# Side-chain swaps in a nanobody against 14-3-3 protein epsilon

The target was 14-3-3 protein epsilon.

Target sequence: QLCCLVFFRKGDYNRYLAEFATDEERKNAAEASLKAYKEASDLAETDLKPTHPIRLGLALNFSVFYYEILNSPDRACRLAKQAFDDAIAELDTLNEDSYKDSTLIMQLLRDNLTLWTSDMHGEPGDQGQEQVEDLETEQS

Starting nanobody, numbered sequentially rather than by an antibody scheme: QLQLVESGGGLVQAGGSMRLSCAASGTAEILSMGWHRQAPGKQRELVAKIAFGTPKYDDSVKGRFTISRDNTKNTVYLQMNSLKVEDTAVYYCAALAYSGKIERYWGQGTQVTVSS

Predicted structure:
């Protein structure tokens, strides 16, 4: 949990650096942010439940990084949707201590998905198989 | 805002079967539905839930209970087979729903009594 937070904060720091940087400095900060967020995500998936506020907050900020810094709305939406759906599937206890914090962050994930999905729906056609292909096509 | 109306409870002999229904009405978007139960002197516990077409069950009911959902009617069902005396409880329908925030809603509860 503490190790996850260290990489989470490193990801956030480098994302803010990338926001103010151009050219090579931006590229370097974005790469550092990506690496840190990936390390934080691996730890969160191992150590934290999908409803944990730290895991949800990481998914939120990492998805914003994909959208705003890497200009990858598809990856941003996939990450945010997966985190939201995983949390819904596990949010089944009446007295979870983190319930309010968890559902607040889940609302933010949902708000971003709504906004980002409407920005992407300028295209014609119903391509339902695209979401299935996303599950098969993992980006590496 | 969401209202949940349960039906189907009652008295049944051990080894028997019973089906519970829960109809949801209102303007909130339903994210998941499920069933909890509370036996006398015990805390309310999850029995089964269904989200995005995927069911999840407490270990004590796996293989005996089946949850299903009719999305066109916003209705969830719990088919309970091979009932045991320890299944005796008040069964509550529950839903997670969104209408600007995510909230949990509960039904009034229905008594299921399994006699030996």
């Amino acid at each position: 949990q503490l190790c996850c937070l260290v990489f989470f904060r490193k990801g956030d720091y480098n994302r803010y650096l990338a926001e103010f940087a151009t050219d090579e400095e931006r590229k370097n900060a974005a790469e550092a942010s990506l690496k840190a967020y990936k390390e934080a995500s691996d730890l969160a998936e191992t150590d934290l439940k999908p409803t944990h506020p730290i895991r949800l907050g990481l998914a939120l900020n990492f998805s914003v990084f994909y959208y705003e810094i890497l200009n990858s709305p598809d990856r941003a939406c996939r990450l945010a949707k997966q985190a939201f759906d995983d949390a819904i599937a596990e949010l089944d206890t009446l007295n979870e201590d983190s319930y309010k914090d968890s559902t607040l962050i889940m609302q933010l994930l949902r708000d971003n998905l709504t906004l980002w999905t409407s920005d992407m729906h300028g295209e014609p056609g119903d391509q339902g198989q695209e979401q299935v292909e996303d599950l098969e096509t993992e980006q590496s | 805002q969401l209202q949940l109306v349960e039906s189907g409870g009652g008295l049944v002999q051990a080894g028997g079967s019973m089906r519970l229904s829960c109809a949801a009405s209102g303007t909130a978007e339903i994210l998941s539905m499920g069933w909890h139960r509370q036996a006398p002197g015990k805390q309310r516990e999850l029995v089964a839930k269904i989200a995005f077409g995927t069911p999840k069950y407490d270990d004590s009911v796996k293989g005996r209970f089946t949850i299903s959902r009719d999305n066109t009617k916003n209705t969830v069902y719990l088919q309970m087979n091979s009932l045991k005396v320890e299944d005796t409880a008040v069964y509550y329908c529950a839903a997670l729903a969104y209408s600007g925030k995510i909230e949990r809603y509960w039904g009034q509860g229905t008594q299921v009594t399994v006699s030996s």

All structures were predicted, and every outcome came from scoring those models, with nothing measured.

## Step 1: R to F at position 104

Swapping R to F at position 104, in the binder's CDR3, ranked lower than the starting design, which remained the parent. R104 had formed a hydrogen bond to the backbone of target L91. A phenyl ring cannot donate that bond, which may have mattered, but the variant's pose was too uncertain for its contacts to be read.

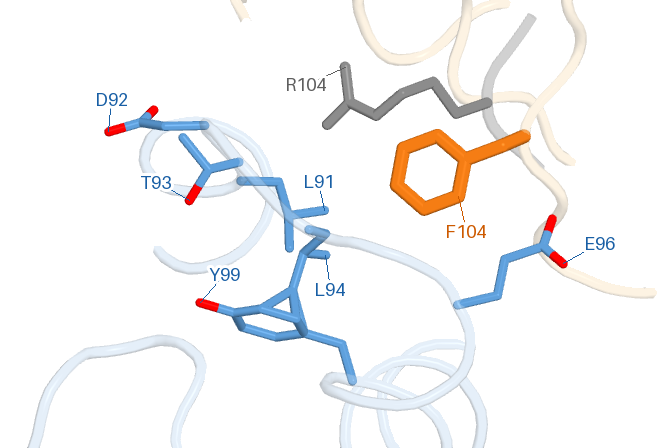
R to F at position 104 near target L91, D92 and Y99, with the old side chain gray, the new one orange and target residues blue. In every panel, a dashed line is a polar contact in that particular model; the text follows the consensus of the predictions, so the two can differ.

## Step 2: F to Q at position 52 and K to L at position 101

Together, F to Q at position 52 in CDR2 and K to L at position 101 in CDR3 were expected to reduce affinity. Binder F52 had rested against target D85 and I88, whereas K101 only grazed target Q107. No reliable pose emerged, and the pair was dropped. Losing the ring's packing was a plausible cause, although the two swaps were not separated.

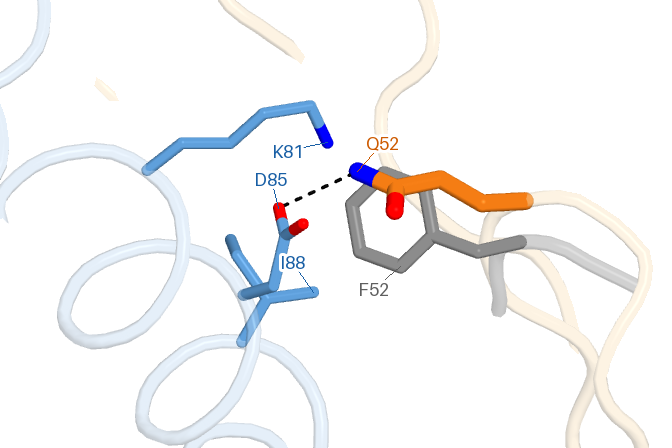
F to Q at position 52, with target K81, D85 and I88.

## Step 3: L to Y at position 31

With L to Y at position 31 in CDR1, the design was far superior by the score and became the parent. Both side chains packed against target F84 and I88, but tyrosine added a hydrogen bond to target R110. It seemed to suit this site by offering a ring to the hydrophobic patch and a hydroxyl to the charged residue beside it.

Elsewhere, binder R104 gained a backbone hydrogen bond with target Y99. The salt bridge from binder K56 to target E90 disappeared, as did the hydrogen bond from binder Y98 to target D111, suggesting that neither was essential.

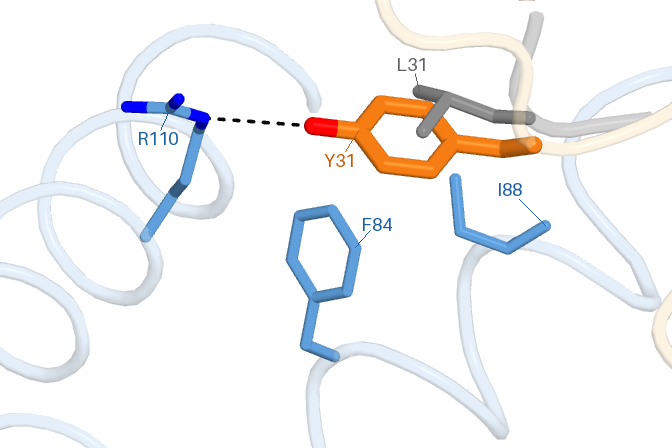
L to Y at position 31, with target F84, I88 and R110.

## Step 4: L to M at position 96 and Y to S at position 98

The CDR3 swaps L to M at position 96 and Y to S at position 98 were expected to hurt and were not kept. L96 had contacted target I88 and L91, while methionine retained only L91. Y98 had lain against target Q107 and R110, and the much smaller serine instead hydrogen-bonded to Q107. Binder Y31 also lost its bond to R110. The new polar contact apparently did not cover these losses, though neither swap could be blamed alone.

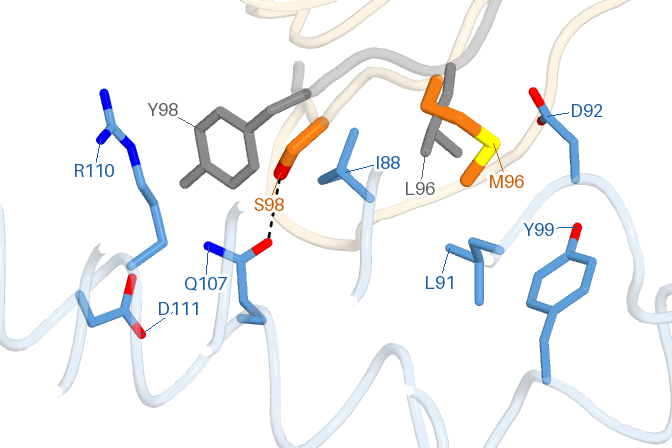
L to M at position 96 and Y to S at position 98, with target I88, L91, Q107 and R110.

## Step 5: Y to Q at position 98

On its own, Y to Q at position 98 ranked lower than the parent, so tyrosine stayed. Glutamine merely brushed target Q107 and R110, where the ring had packed. As with serine, a polar side chain seemed a poor substitute for a broad aromatic surface against these long target residues.

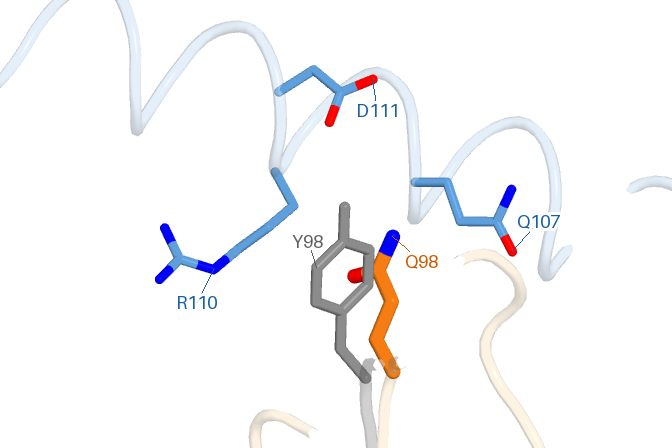
Y to Q at position 98, with target Q107, R110 and D111.

## Step 6: L to I at position 96 and R to L at position 104

Combining L to I at position 96 with R to L at position 104 was expected to enhance affinity, and both were carried forward. In this model I96 packed against target L91, where leucine had reached both I88 and L91. R104 had made a salt bridge to target D92 and a backbone hydrogen bond to target Y99, while L104 scarcely met D92. These thinner contacts did not explain the gain, and this step could not assign it to either swap.

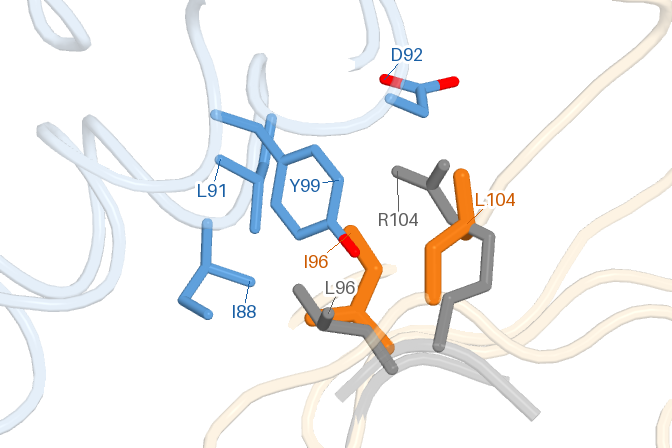
L to I at position 96 and R to L at position 104, with target I88, L91, D92 and Y99.

## Step 7: I to E at position 102

I to E at position 102 in CDR3 was far inferior by the score and was discarded. Isoleucine had nestled among target F84, T103, M106 and Q107, with a backbone hydrogen bond to Q107. The variant could not be placed with confidence. Burying a carboxylate in such largely nonpolar surroundings probably cost too much, since it would shed water with little compensation.

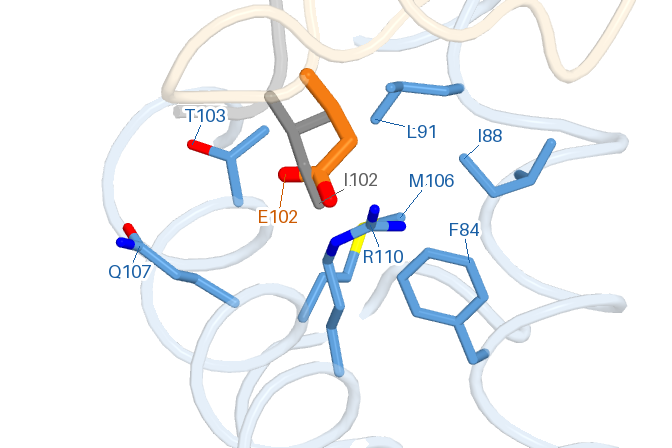
I to E at position 102, with target F84, T103, M106 and Q107.

## Step 8: A to V at position 51

A to V at position 51 in CDR2 ranked higher and gave the next parent. Alanine had only skimmed target I88, whereas valine packed against target A89. Binder Y98 also gained packing against target Q107. The two extra methyl groups likely filled a small space next to the target helix.

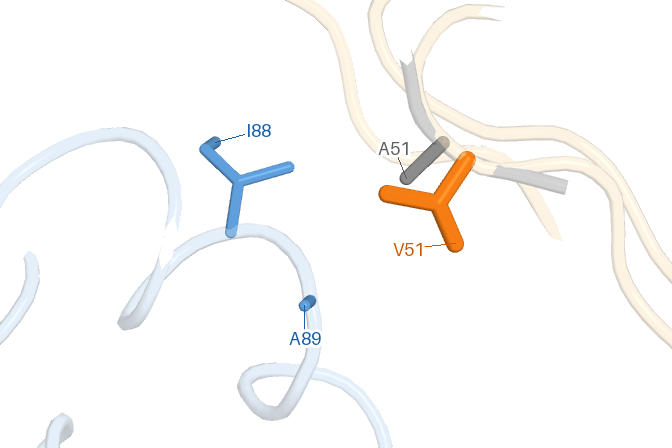
A to V at position 51, with target I88 and A89.

## Step 9: Y to L at position 31 and F to Y at position 52

Y to L at position 31 with F to Y at position 52 was expected to reduce affinity greatly, and the parent was retained. L31 still contacted target F84 and I88 but could not hydrogen-bond to R110. Y52 kept the packing against target D85 and added a hydrogen bond to it, while losing I88. Binder Y98 lost its packing against target Q107. Either swap could have contributed.

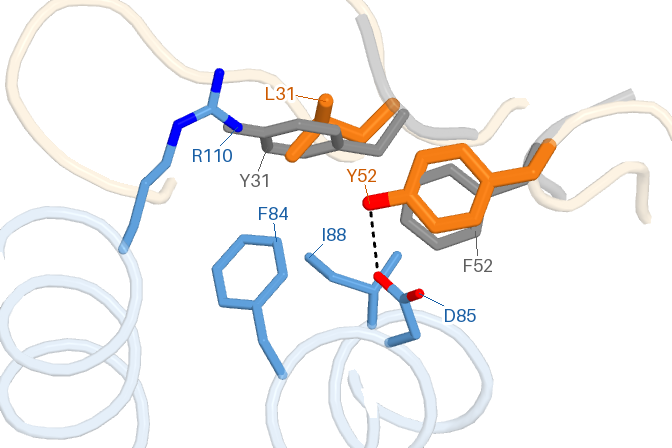
Y to L at position 31 and F to Y at position 52, with target F84, D85, I88 and R110.

## Step 10: Y to L at position 31

Alone, Y to L at position 31 also ranked far lower and was rejected. Packing against target F84 and I88 persisted, but the bond to target R110 and the contact between binder Y98 and target Q107 were again lost. This reversal was therefore sufficient for a large drop, leaving the effect of Y52 in the previous step unresolved.

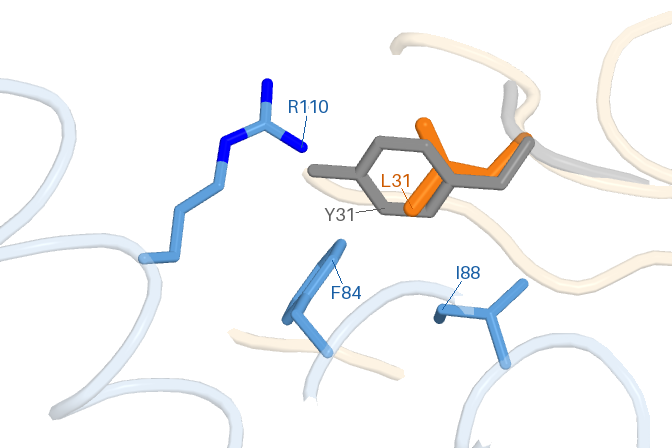
Y to L at position 31, with target F84, I88 and R110.

## Step 11: F to N at position 52

F to N at position 52 was inferior by the score, so phenylalanine remained. The ring had covered target D85 and I88, while asparagine hardly reached D85. It was probably too short and polar to cover the hydrophobic I88.

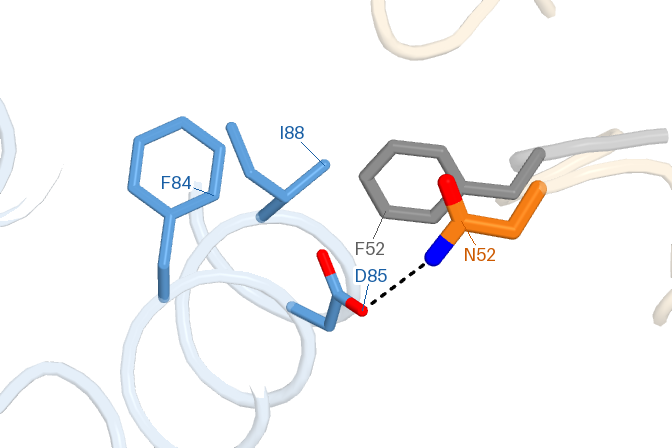
F to N at position 52, with target F84, D85 and I88.

## Step 12: Y to F at position 31

The swap of Y to F at position 31 was expected to hurt and was set aside. Phenylalanine preserved the packing against target F84 and I88 without the bond to R110, and binder K49 gained packing against target D92. Removing just the hydroxyl pointed to a role for that hydrogen bond. The drop was milder than with leucine, suggesting that the ring contributed too.

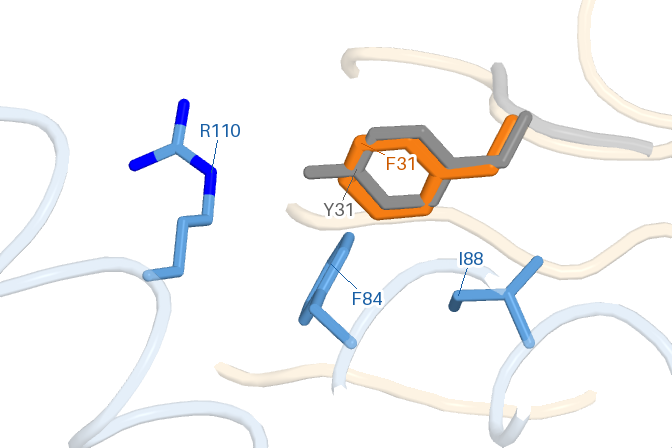
Y to F at position 31, with target F84, I88 and R110.

## Step 13: F to G at position 52

F to G at position 52 ranked lower and left the parent unchanged. Glycine made no lasting target contact in place of the packing against target D85 and I88. Added backbone flexibility may have played a part, but lost packing was the explanation shared with asparagine.

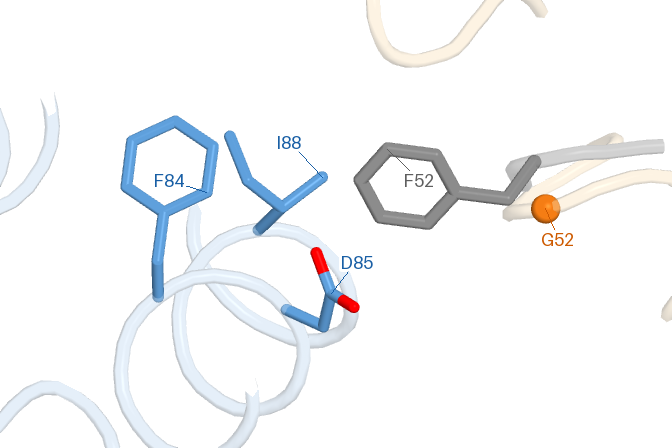
F to G at position 52, with target F84, D85 and I88.

## Step 14: K to Y at position 56

K to Y at position 56 in CDR2 scored about level with the parent and was not adopted. Lysine had made only glancing contact with target A89, and tyrosine made none consistently. The position seemed too peripheral for this swap to matter.

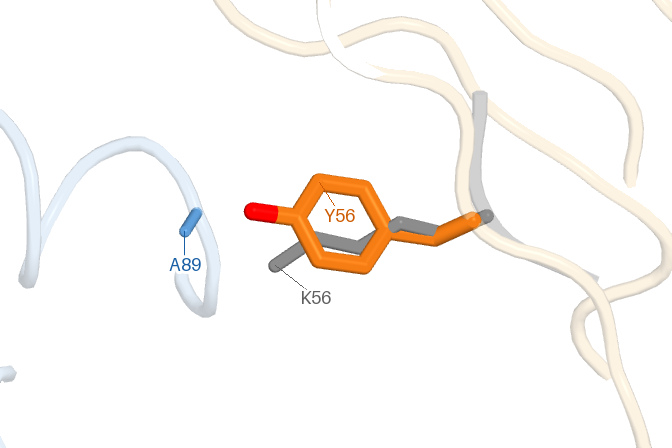
K to Y at position 56, with target A89.

## Step 15: I to L at position 96

Reverting I to L at position 96 was far inferior by the score, and isoleucine was kept. Both isomers packed against target I88 and L91 in these models. With leucine, however, binder framework residue H36 lost its hydrogen bond and packing with target D92, and binder Y98 lost its packing against target Q107. Isoleucine branches closer to the backbone, a shape that may have helped seat these other residues. The result suggested that it had contributed to the gain in step 6.

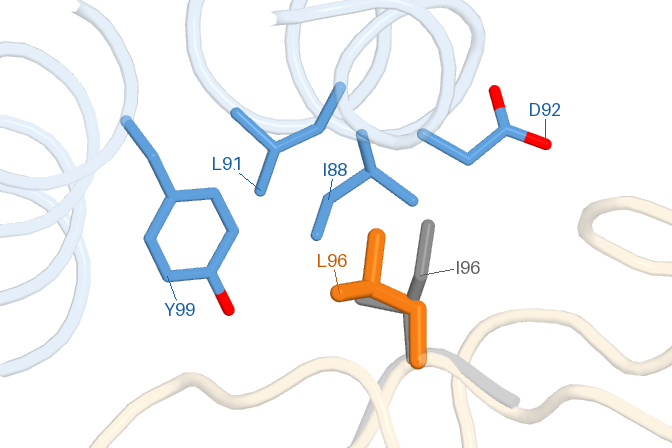
I to L at position 96, with target I88, L91, D92 and Y99.

## The resulting design

The best design was the parent from step 8, which ranked far higher than the start and had a confidently predicted interface. It carried L to Y at position 31, A to V at position 51, L to I at position 96 and R to L at position 104.

Final sequence: QLQLVESGGGLVQAGGSMRLSCAASGTAEIYSMGWHRQAPGKQRELVAKIVFGTPKYDDSVKGRFTISRDNTKNTVYLQMNSLKVEDTAVYYCAAIAYSGKIELYWGQGTQVTVSS

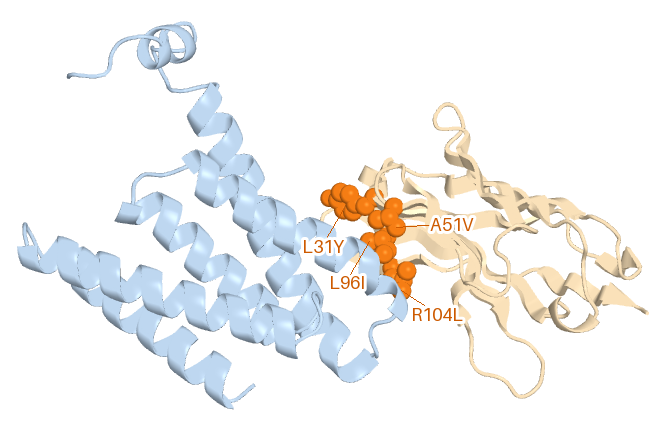
The final complex, with the target pale blue, the binder pale orange and the side chains that differ from the start as orange spheres.

## What the predictions favored

The predictions favored hydrophobic cover for the target's helical surface around F84, I88, L91 and M106, with polar partners for its R110 and D92. On the binder, the strongest preferences were for tyrosine at 31, supplying both ring and hydroxyl, and for isoleucine at 96 and 102. They also favored valine at 51 and aromatic packing from F52 and Y98.

In the final model, binder E29 formed a salt bridge with target R110, and binder H36 and K49 engaged target D92, although these three binder positions were never varied. Binder L104 lay against target D92 and Y99, but its own contribution was not isolated.

The predictions disfavored a negative charge at 102, leucine at 31 or 96, removal of the hydroxyl at 31, smaller or polar replacements for the rings at 52 and 98, and, in the starting design, phenylalanine at 104.